User: Which surface of this ferredoxin from Hyphomicrobiales does the 69-residue minibinder cover?

Target: MADGAFTVIDRAGASHLLPGIDGMSLMEILRAAEMPIKATCGGAAACGTCHVFVEPDYAARLPEPNEEEQDQLDHILCVEANSRLACQILWDKKKIDGLSVTLAPEE

Starting binder: SRELEQLKQFYRVFARFVKQLEERLKNDPKYYTRETRESLEYYKENAEYFKKRIEELRAENGGGGGSNQ

Reply: It covers a largely nonpolar patch: the target's N-terminus, a strand and loop running from L17 to M24, and a helix end at A32 and A33, with acidic D3 and E34 at the edges. The binder's first helix lays F10, V13, F14, R16 and F17 across it, while the second meets the N-terminus. All structures and binding effects here come from computation, not experiment. Each variant is compared with the baseline, the best design so far.

User: Is the binder with Q6->A and F10->K tighter or looser than the baseline?

Reply: Much looser, by prediction, with no reliable bound arrangement. In the baseline, binder Q6 rests against target L17, and F10 covers target L17, L18 and P19. A charged lysine probably suits that greasy strand poorly, though the shortened side chain at 6 may contribute.

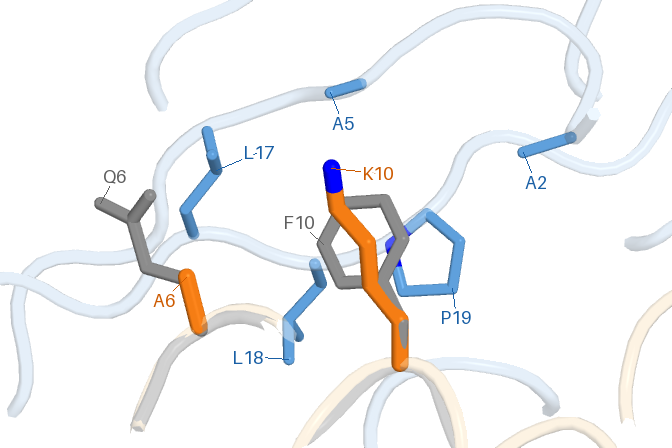
F10->K and Q6->A near target L17, L18 and P19, overlaid on the earlier pose, with old side chains gray, new ones orange and target residues blue. The close-ups each come from a single predicted structure, whose polar contacts are dashed; the text follows the consensus of the predictions, so the two can differ.

User: Is the binder improved by R12->K with N46->D?

Reply: It appears not; predicted binding worsens sharply. Binder K12 meets target A33 and E34, where arginine only grazed A32 and A33. Binder N46 hydrogen-bonds to the backbone of target A2, but D46 bonds to that of M1, and binder Y42 loses its bond to target D3. An added negative charge near D3 may be unwelcome.

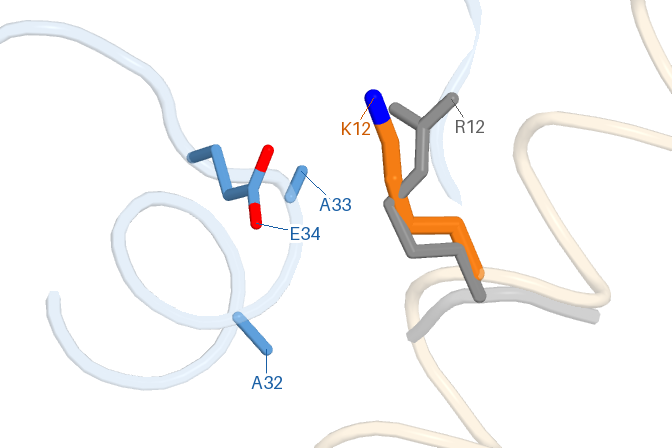
R12->K beside target A32, A33 and E34.

User: Do Q6->Y and Y49->D leave binding intact?

Reply: No, they are predicted to impair it severely, leaving no dependable pose. Binder Y49 ordinarily lies against target M1, and aspartate is a poor substitute for a ring beside methionine. A bulky tyrosine at 6 might also crowd target L17.

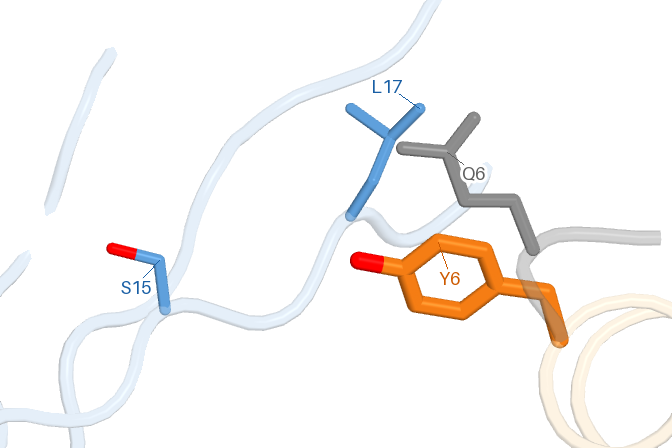
Q6->Y near target S15 and L17.

User: With V13->I and Y43->S, does the binder hold more tightly?

Reply: No, modelled binding is far weaker. Binder I13 keeps valine's partners, target P19, A32 and A33, but S43 gives up tyrosine's contact with target M24, and binder Q6 leaves target L17. New hydrogen bonds from binder Q9 and R16 to the target backbone apparently cannot compensate.

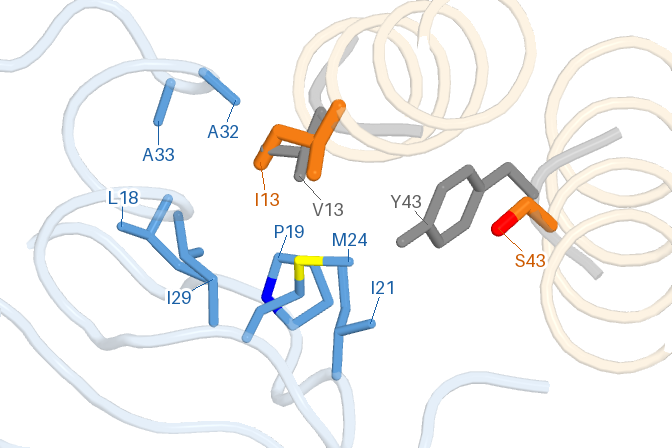
V13->I and Y43->S around target P19, M24, A32 and A33.

User: If F10->L and F17->V were made, would binding suffer?

Reply: Yes, badly, according to the prediction, which finds no convincing placement. Binder F10 covers the target's strand, while F17 spans target I21, M24, E28, I29 and A32. Shrinking both plausibly removes too much nonpolar surface.

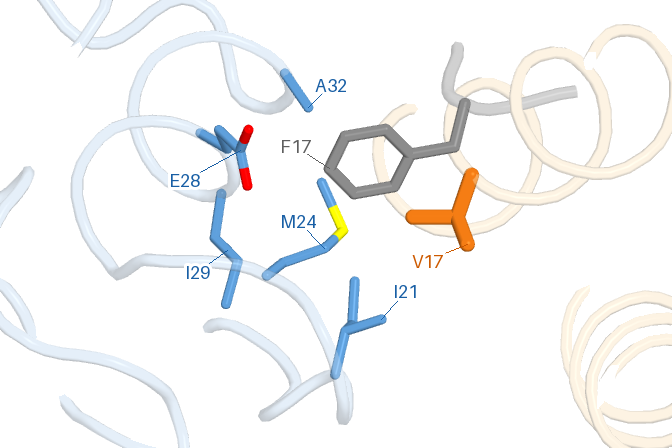
F17->V near target I21, M24, E28, I29 and A32.

User: Do Y42->H and Y49->V make the association less stable?

Reply: Yes, far less stable in the model, and the pose becomes uncertain. Binder Y42 hydrogen-bonds to target D3, which the shorter histidine may not reach, and valine offers target M1 less surface than Y49. Both changes could loosen the hold on the N-terminus.

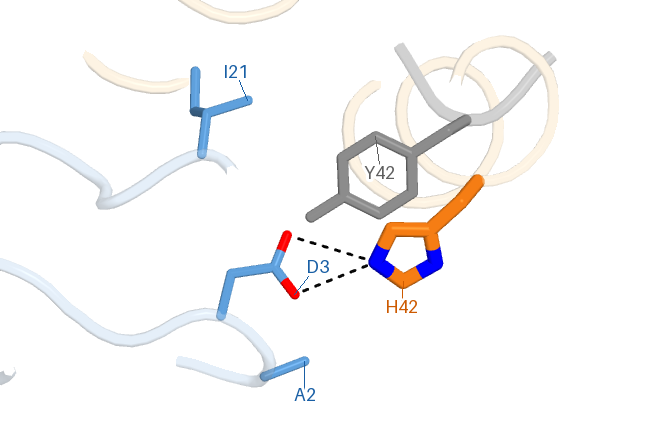
Y42->H near target A2, D3 and I21.

User: Do Q6->E and F14->V give a tighter or a looser binder?

Reply: A much looser one is predicted. Binder E6 still meets target L17, but V14 only skims target P19 and I21, where phenylalanine sat against both and A2. Binder F17 also loses target I21, E28 and I29. Although binder Y43 gains contact with I21, the missing ring probably leaves a gap.

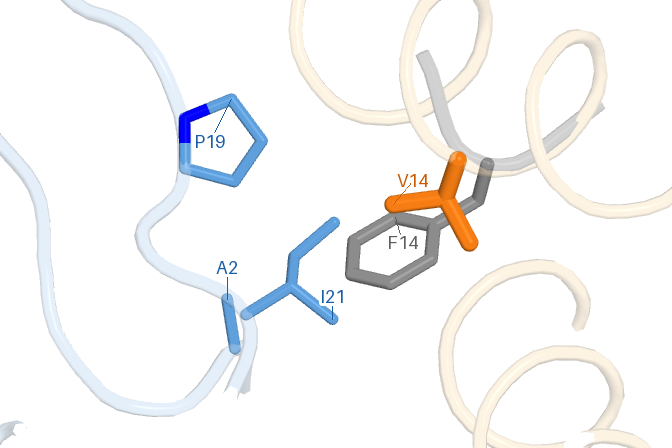
F14->V beside target A2, P19 and I21.

User: Does Q6->L with R16->L improve the binder?

Reply: It appears not; computed binding drops steeply, without a trustworthy pose. Binder R16 lies along target A32 and forms a salt bridge with E34, which leucine cannot do. That loss may matter, though the effect of leucine at 6, beside target L17, cannot be separated from it.

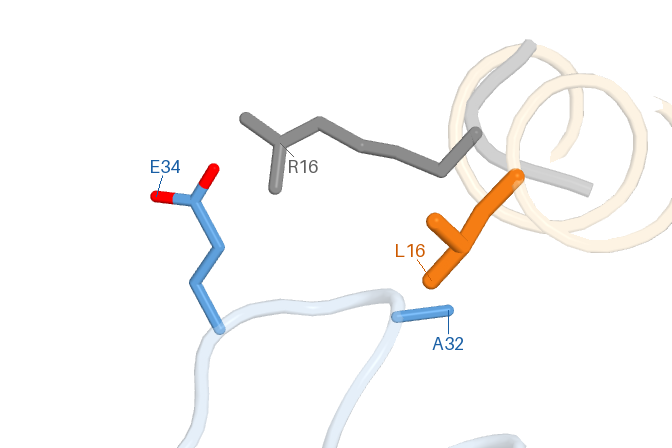
R16->L near target A32 and E34.

User: Is binding left intact by Q9->T and E41->R?

Reply: Yes, and the prediction improves. Binder T9 only brushes target L17 and L18, whereas glutamine rested on L18, and binder F17 loses target I29. Position 41 makes no lasting contact either way, so contacts don't explain the gain. Swapping a negative charge for a positive one might suit this acidic target. Both changes enter the baseline.

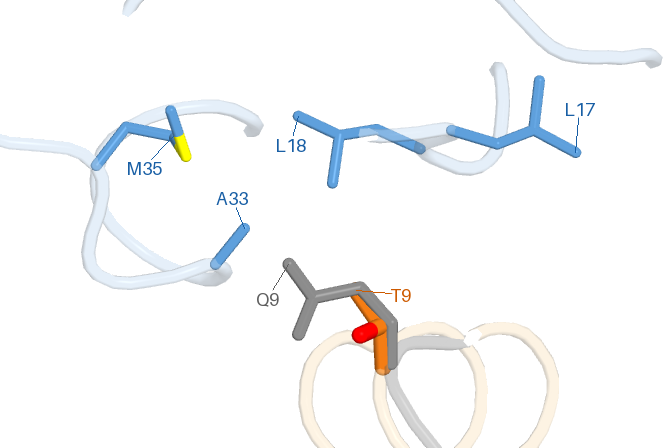
Q9->T near target L17, L18 and A33.

User: Does the R2->E, R12->Q variant bind more tightly than that baseline?

Reply: No, predicted binding is essentially unchanged. Binder position 2 loses a faint touch on target S15, and 12 trades contact with target E34 for a hydrogen bond to the A32 backbone. Removing these positive charges costs little, so overall charge seems an incomplete guide. The baseline stays.

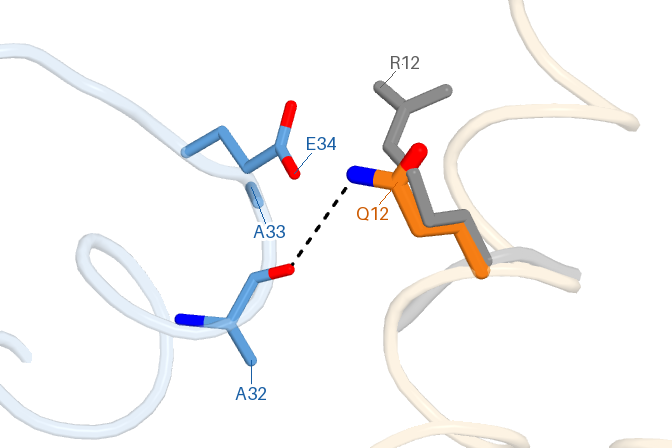
R12->Q beside target A32, A33 and E34.

User: Would binding suffer with F10->Y and Y49->F?

Reply: Yes, it is expected to suffer. Binder Y10 keeps target L18 and P19 but loses L17, while F49 still meets target M1. Binder Y42 switches its hydrogen bond from the target's D3 side chain to the M1 backbone. The added hydroxyl at 10 may fit poorly against the nonpolar strand.

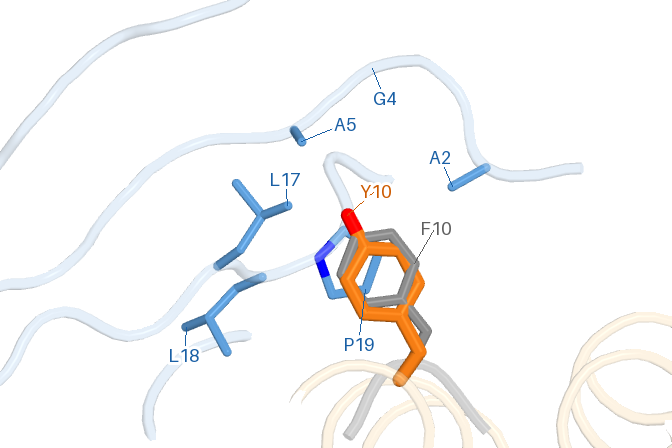
F10->Y beside target A2, L17, L18 and P19.

User: Is the association less stable with V13->Y and F17->I?

Reply: Yes, in the model it is, and the binder shifts. Its Y13 reaches target M24 and A32, abandoning P19 and A33, while I17 has no persistent partner. Binder F10 comes off target L17 and L18. Tyrosine may be too big for valine's niche, displacing the helix.

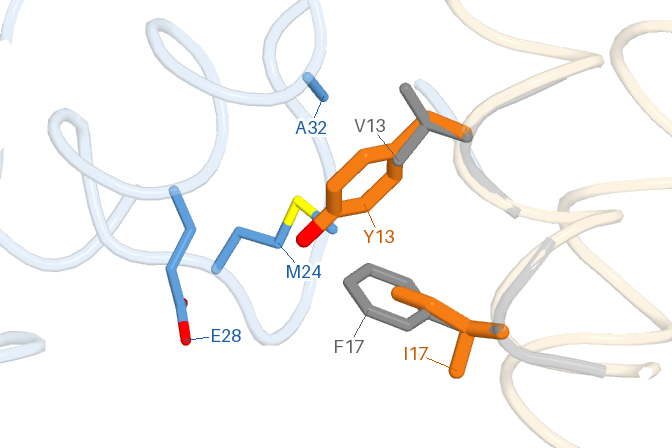
V13->Y and F17->I near target M24, E28 and A32, with the old binder overlaid on the new pose.

User: Tighter or looser with Q6->R and R16->I?

Reply: Far looser, as computed. Binder R6 still touches target L17, and I16 keeps target A32, but the salt bridge to E34 is gone. Both variants that replace R16 fare badly, suggesting that this charge pair matters, though each also alters position 6.

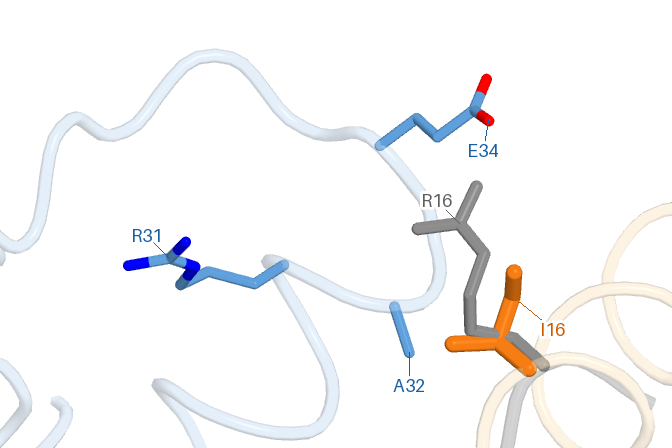
R16->I beside target R31, A32 and E34.

User: Do F17->W and E45->M make a better binder?

Reply: It appears not; predicted binding falls greatly, and no pose is credible. Binder F17 fits among target I21, M24, E28 and A32, where tryptophan may be too large. Binder E45 only grazes target M1, and the part methionine plays there is unclear.

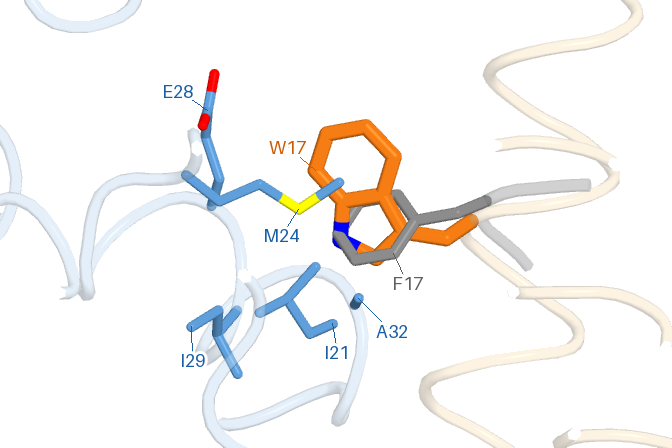
F17->W near target I21, M24, E28, I29 and A32.

User: Does binding stay intact with F10->Y and F14->L?

Reply: No, the model has it heavily impaired. Binder Y10 again loses target L17, and L14 keeps only target I21, letting go of A2 and P19. Binder Y43 replaces Y42 in bonding to target D3. As with valine, a smaller residue at 14 seems unable to bridge the N-terminus and the P19 region.

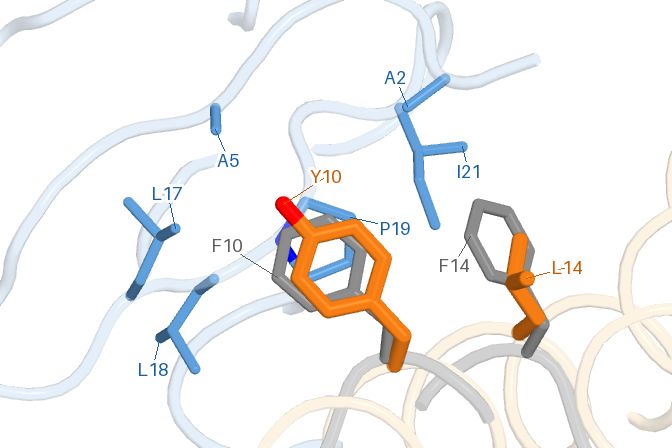
F10->Y and F14->L around target A2, L17, L18, P19 and I21.

User: Do Q6->E and F17->L make the binder hold more tightly?

Reply: Yes, it is predicted to bind more tightly. Binder E6 keeps its contact with target L17. The binder's own L17 retains target M24 and A32 but drops I21 and E28, so added contact is not the explanation. Leucine favors helices and may fit more easily than a ring or the beta-branched valine and isoleucine, though neither change is tested alone. Both join the baseline, and E6's presence here points to F14->V as the likelier cause of that earlier loss.

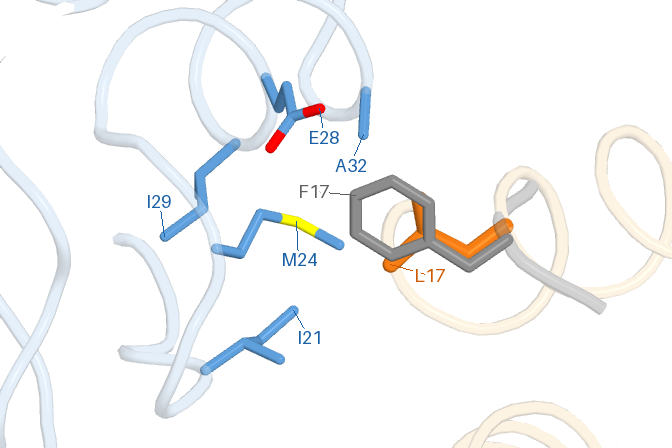
F17->L beside target I21, M24, E28, I29 and A32.

User: If V13->L and N46->S were made, would binding suffer?

Reply: Yes, a large loss is predicted. Binder L13 keeps valine's partners and adds target I21. Binder S46, like aspartate before it, bonds to the backbone of target M1 instead of A2, and binder Y42 again loses target D3. The repetition suggests that asparagine keeps the N-terminus aligned, though crowding at 13 may also count.

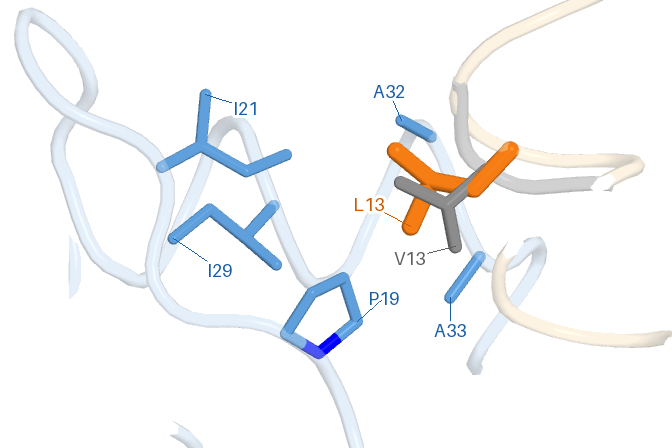
V13->L among target P19, I21, A32 and A33.

User: Which design comes out best overall?

Reply: The one carrying Q6->E, Q9->T, F17->L and E41->R. Its predicted binding is far better than the start's, and its interface is modelled with confidence.

Final binder: SRELEELKTFYRVFARLVKQLEERLKNDPKYYTRETRESLRYYKENAEYFKKRIEELRAENGGGGGSNQ

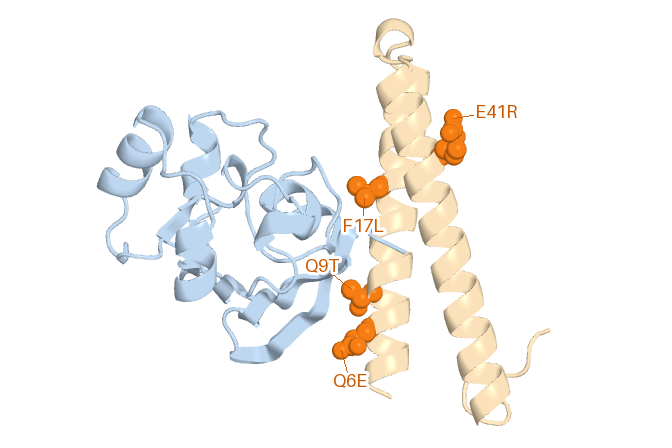
The final complex, with the target pale blue, the binder pale orange and side chains that differ from the start as orange spheres.

User: What does this target want from a binder?

Reply: With the caveat that every change comes paired with another, the predictions favor a closely fitted nonpolar center. That means phenylalanine at binder 10 over target L17, L18 and P19, another at 14 across target A2, P19 and I21, a small valine at 13 against target P19, A32 and A33, and leucine at 17 against target M24 and A32.

At the edges, they favor binder R16 pairing with target E34, Y42 bonding to target D3, N46 bonding to the target's A2 backbone, and the rings of Y49 and F50 beside target M1. Glutamate at 6, threonine at 9 and arginine at 41 accompany the gains, while 2 and 12 show some tolerance.

They disfavor charge or a hydroxyl at 10, more bulk at 13, less at 14, tryptophan or beta-branching at 17, a nonpolar residue at 16, and changes that disturb the hydrogen bonds to the target's N-terminus.